User: My target is a bacterial acetyltransferase, or possibly one domain of it, and my binder is a 67-residue minibinder.

Target sequence: MAAPLASRMREALRNVVVAIRRHYLIRVWKMDIGEGTVISLSAKLDKTNPQGIHIGKYTVVTFGAAILTHDYVNNRDGDVRIGDNCFVGAHSIILPGVTIGDSCIVAAASVVARDVPAGSLVTGNPARVVEANVKTTHYGVRSSRAT

Starting binder: MDFEEIKQKVKATGDPKMEQGFEILMALIENPDEIDFDDFGDQMDKLSGGNPLEMAQRMLKVLGAPN

What does the site look like?

Advisor: It is mostly helical. Target M9, A12, L13, V16, V17, A19 and I20 form a hydrophobic stripe, bordered by R10, R14 and R21 and leading to H23, Y24 and R27. Target loops add L41, S42, K44 and K47. All structures and outcomes here are computed predictions, not laboratory measurements.

User: Each variant is compared with the parent, the best design so far. What does D42->F do in binder helix 3?

Advisor: It ranks far worse. Binder D42 rests against target A2, whereas the phenylalanine variant cannot be placed reliably on the target. A large hydrophobic ring may be ill suited to this edge of the site, but that is an inference.

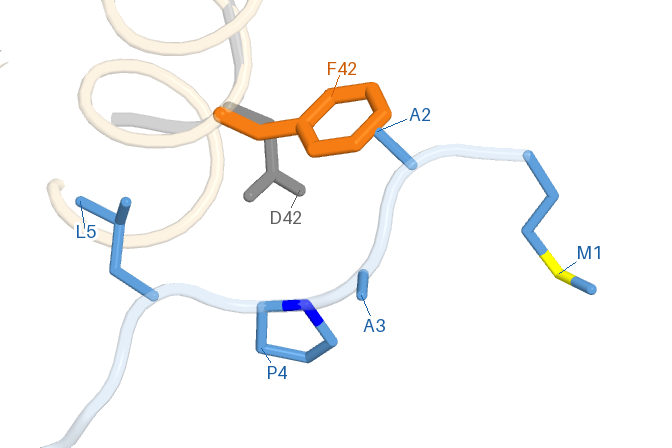
D42->F laid onto the parent's pose near target A2 and L5, with the old side chain gray, the new one orange and target residues blue. Throughout, dashed lines are the polar contacts of just the one model drawn; the description keeps to bonds found in a majority of the models.

User: And P52->A, in helix 4?

Advisor: Predicted binding is greatly reduced. Binder P52 only grazes target L5 and L13, while alanine sits against target M9 and the whole binder shifts. Binder F3 gains target I20 and Y24, but binder M26 and E30 lose their hold on Y24, and binder M1 leaves target R27. The rearrangement seems to cost more than it returns.

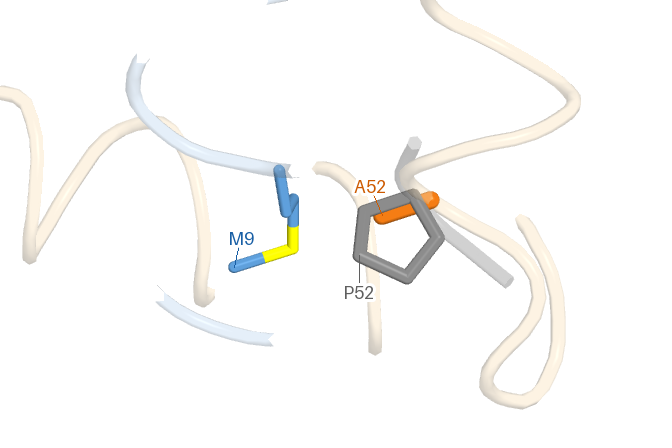
P52->A near target M9, with the parent laid onto the variant's pose.

User: What about its neighbor, L53->F?

Advisor: This is a much poorer predicted binder. Binder L53 nestles among target M9, A12 and V16, and with phenylalanine no dependable arrangement emerges. The rigid ring may not fit where leucine does.

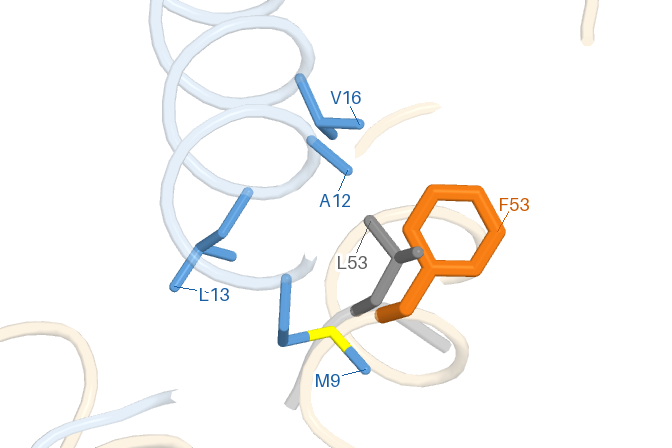
L53->F laid onto the parent's pose beside target M9, A12, L13 and V16.

User: How does P32->A fare, in the loop after helix 2?

Advisor: Predicted binding is essentially unchanged. Alanine leans on target L41 as proline does, so the ring appears unnecessary for that contact. Binder L53 loses target V16, and the starting design remains the parent.

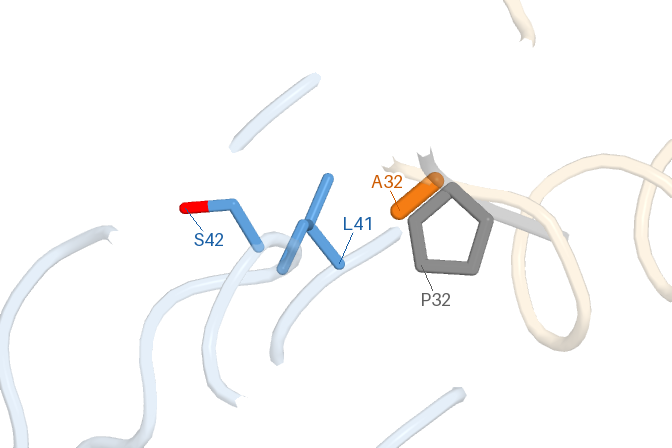
P32->A beside target L41 and S42.

User: What happens with G64->E, in helix 4?

Advisor: It ranks better and becomes the parent. Glycine scarcely reaches target H23 and R27, whereas glutamate lies against H23. An acid plausibly suits this basic end of the site, and glutamate also favors a helix more than glycine does. The gain comes although binder M1, L25 and L53 lose contact with target R27, V17 and V16, respectively.

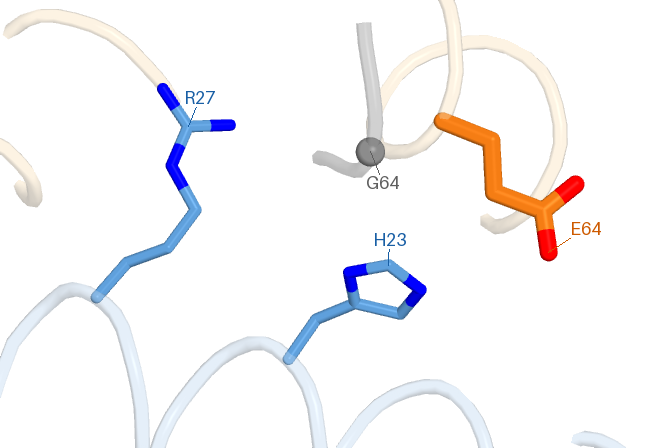
G64->E beside target H23 and R27.

User: And L53->F on this parent?

Advisor: It is predicted to destabilize the complex severely. Binder L53 here contacts target A12, and phenylalanine again leaves the binder's placement uncertain. Seeing this on both parents suggests that shape matters here as well as hydrophobicity.

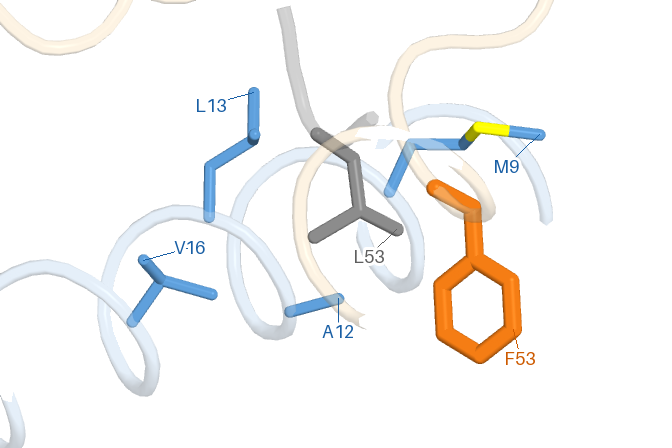
L53->F with target M9, A12, L13 and V16.

User: What does A65->S do in the binder's tail?

Advisor: It ranks about the same and is not kept. Alanine has no consistent partner, and serine merely brushes target R27. Binder M1 regains R27, while binder E30 loses its packing on target Y24 and a salt bridge to target K47.

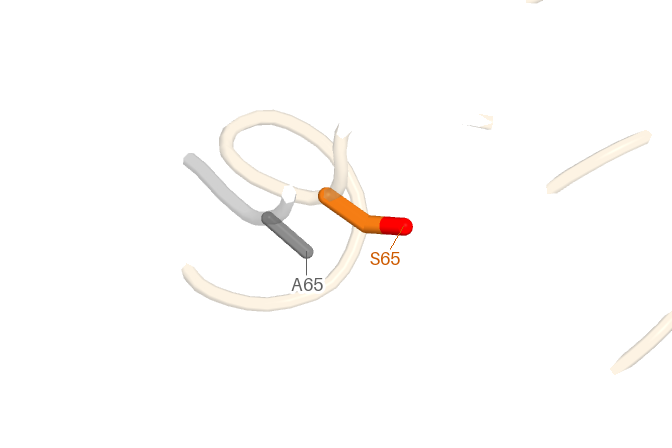
A65->S, with no target residue near enough to draw.

User: How about F37->E, in helix 3?

Advisor: Predicted binding is reduced. The binder's ring spans target L13, R14, V17 and L41, linking the helical stripe to a loop. Glutamate forms a salt bridge with R14 instead, which apparently cannot repay the loss of that broad packing.

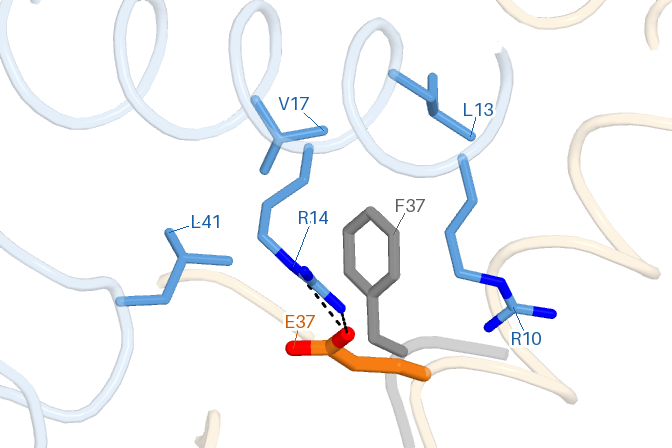
F37->E among target R10, L13, R14, V17 and L41.

User: And F40->I, a turn further along?

Advisor: That variant ranks worse. Binder F40 covers target L13 and V17, but isoleucine makes no lasting contact, probably because it is too short. Nearby, binder L25 moves from target I20 to V17, and binder M59 meets I20.

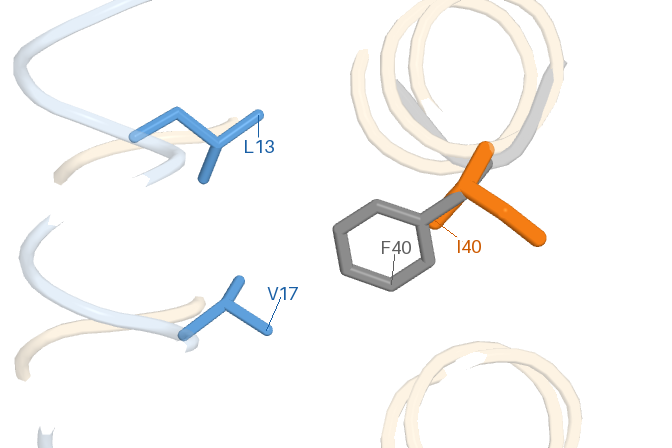
F40->I beside target L13 and V17.

User: What about L25->K, in helix 2?

Advisor: The result is a far poorer predicted binder. Binder L25 lies against target I20, and the lysine variant has no well-defined position on the target. Burying a charge against the hydrophobic stripe is a likely cause.

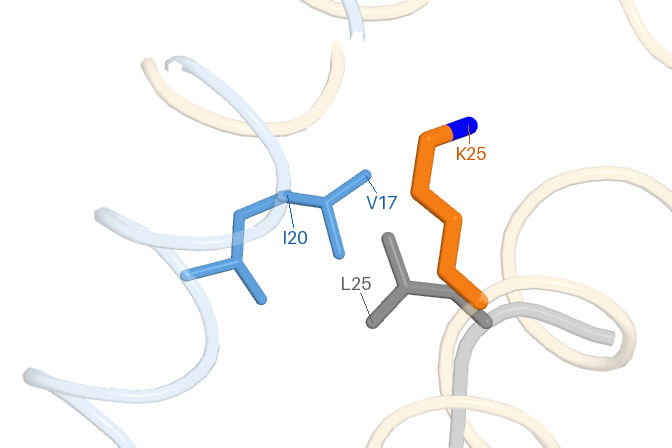
L25->K beside target V17 and I20.

User: How does L60->E compare, in helix 4?

Advisor: It ranks far worse. Leucine covers target V16, A19 and I20, while glutamate retains only V16. Binder L25 picks up target V17 and binder P52 picks up target M9, but these seem too little to offset a carboxylate on a nonpolar patch.

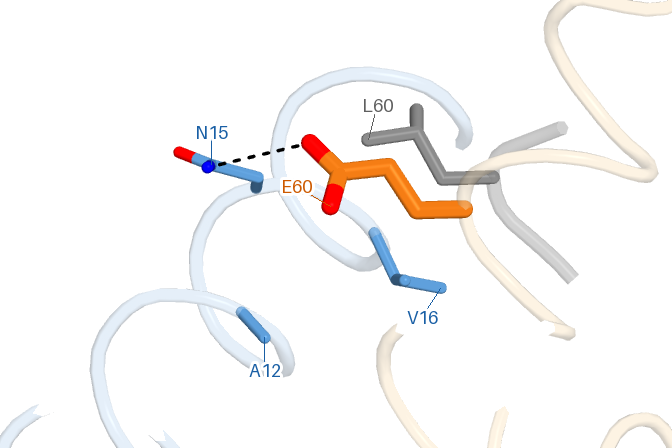
L60->E near target A12, N15 and V16, with the parent laid onto the variant's pose.

User: What does P52->A do on the parent carrying E64?

Advisor: Predicted binding is improved, and this variant becomes the parent. Proline and alanine both just skim target L13, so the direct contact explains little. Elsewhere, binder D45 gains a salt bridge to target R10, and target R27 receives packing from binder M1 and a backbone hydrogen bond from binder L63. Alanine may let helix 4 settle differently. The same change ranks far worse without E64, so its effect depends on the surrounding design.

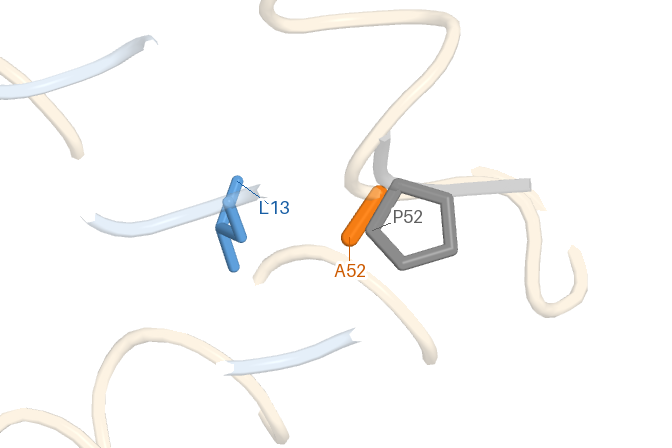
P52->A beside target L13.

User: And A56->M, in the same helix?

Advisor: The ranking hardly moves, so the parent stays. Alanine touches target V16, and methionine extends to target L13, V17 and I20 as well. Binder L25, A52 and M59 also gain contacts, but binder F40 loses L13. More contact does not necessarily give a better predicted binder.

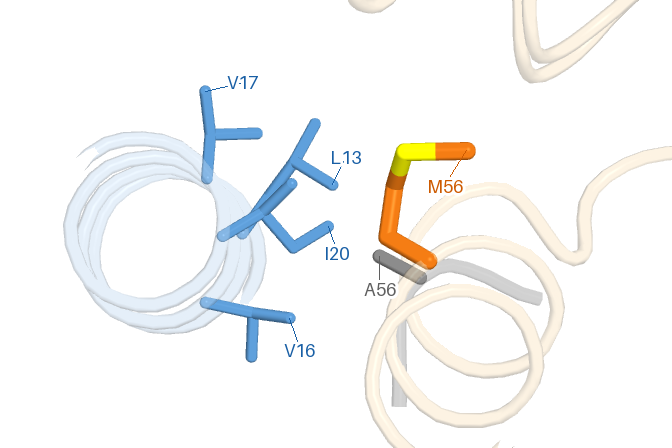
A56->M among target L13, V16, V17 and I20.

User: What about G41->Y, in helix 3?

Advisor: It is predicted neither to stabilize nor to destabilize the complex appreciably. Glycine hardly meets target R10 and L13, while tyrosine presses on L13. However, binder D38 and D42 lose polar bonds to R10, and binder F37 loses target V17. These effects may cancel, and the change is left out.

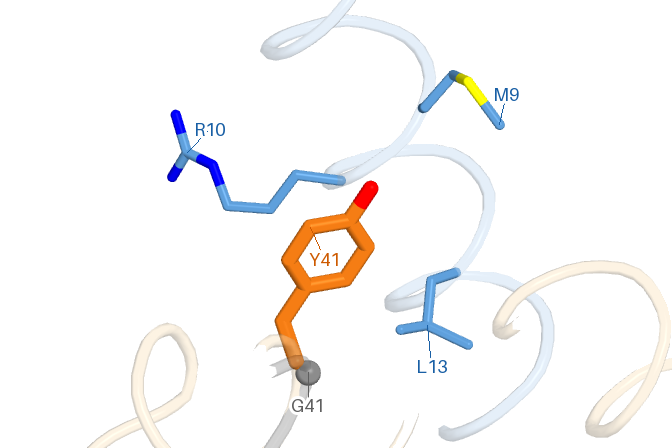
G41->Y near target M9, R10 and L13.

User: And the smaller G41->A?

Advisor: Predicted binding is again about unchanged. Alanine turns glycine's faint contact with target R10 into packing, while binder Q57 slips off target V16. The position seems tolerant of size, and the parent keeps glycine.

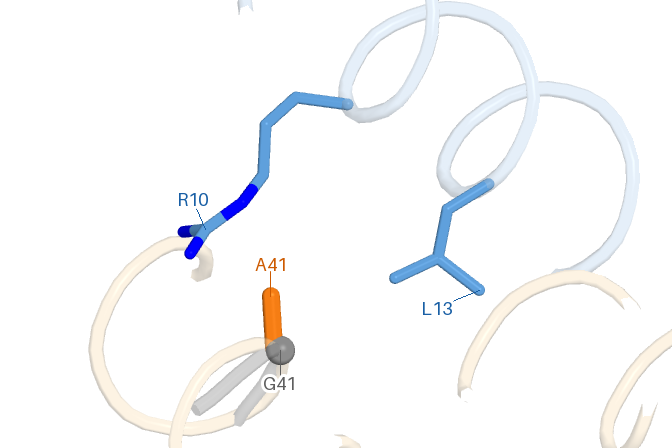
G41->A beside target R10 and L13.

User: How does D45->E fare, also in helix 3?

Advisor: It ranks about level with the parent and is not carried forward. Aspartate forms a salt bridge with target R10, which the longer glutamate only grazes. Neighboring binder acids may make that particular bridge dispensable.

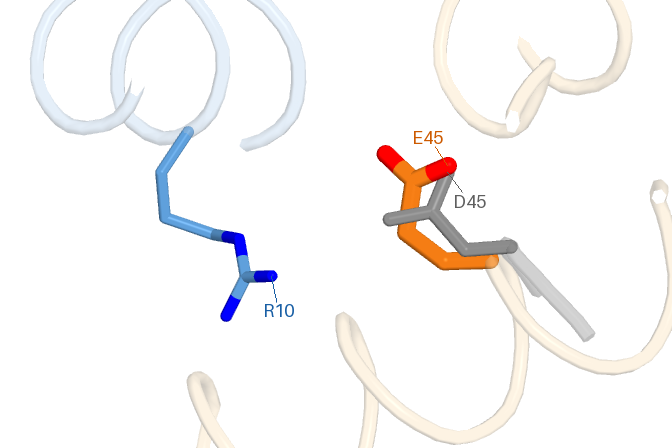
D45->E beside target R10.

User: What does I6->M do in helix 1?

Advisor: It is predicted to stabilize the complex and is kept. Isoleucine lightly touches target V28, whereas methionine settles against target Y24, perhaps because its longer, flexible chain can reach the ring. Binder K9 no longer sits near the like-charged target R27, and binder M59 gains target I20. Binder L63 leaves I20 and gains a backbone hydrogen bond to target H23, while binder D38 loses one to target R10. Both the new packing and the eased repulsion could contribute.

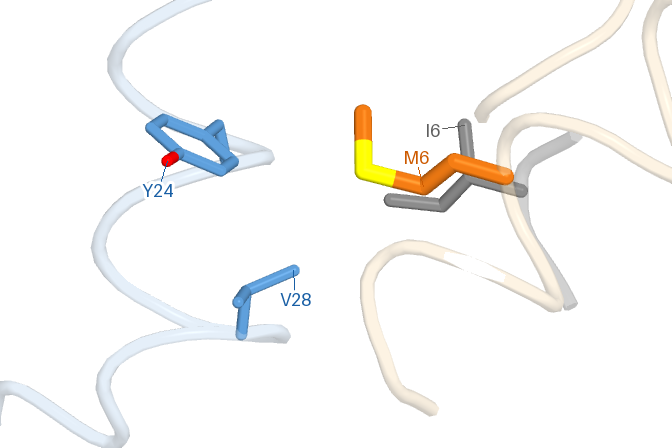
I6->M beside target Y24 and V28.

User: Which design ranks best overall?

Advisor: The one carrying I6->M/P52->A/G64->E. It ranks far better than the start, and its interface is predicted with confidence.

Final binder: MDFEEMKQKVKATGDPKMEQGFEILMALIENPDEIDFDDFGDQMDKLSGGNALEMAQRMLKVLEAPN

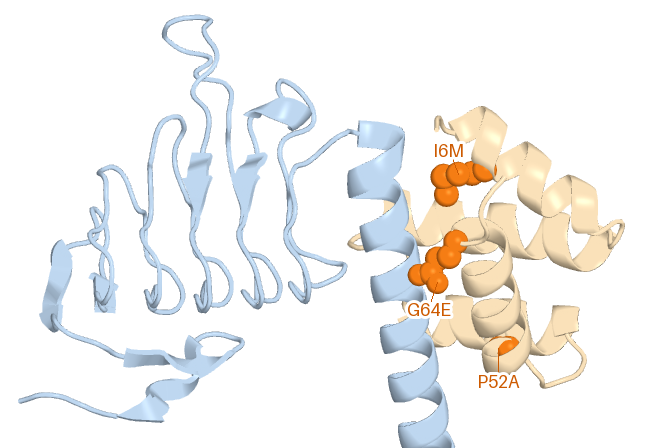
The whole final complex, with the target pale blue, the binder pale orange and the side chains of I6->M/P52->A/G64->E as orange spheres.

User: So what does this target want from a binder?

Advisor: The predictions favor hydrophobic cover along the target helix from M9 to I20. On the binder, that means phenylalanine at 37 and 40 and leucine at 25, 53 and 60, supported in the model by I29, A56 and M59. Target Y24 is surrounded by binder F3, M6, M26, I29 and E30, with methionine preferred to isoleucine at 6.

Acids are favored at the rim, where binder D38, D42 and D45 pair with target R10, and binder D33 with target K44. Glutamate outranks glycine at binder position 64, and alanine at 52 helps only on the parent that has it.

The predictions argue against a charge replacing binder L25, F37 or L60, even when it offers a salt bridge. They also disfavor shortening binder F40 to isoleucine and placing phenylalanine at 42 or 53. Extra bulk at binder positions 41 and 56 is tolerated but brings no predicted gain.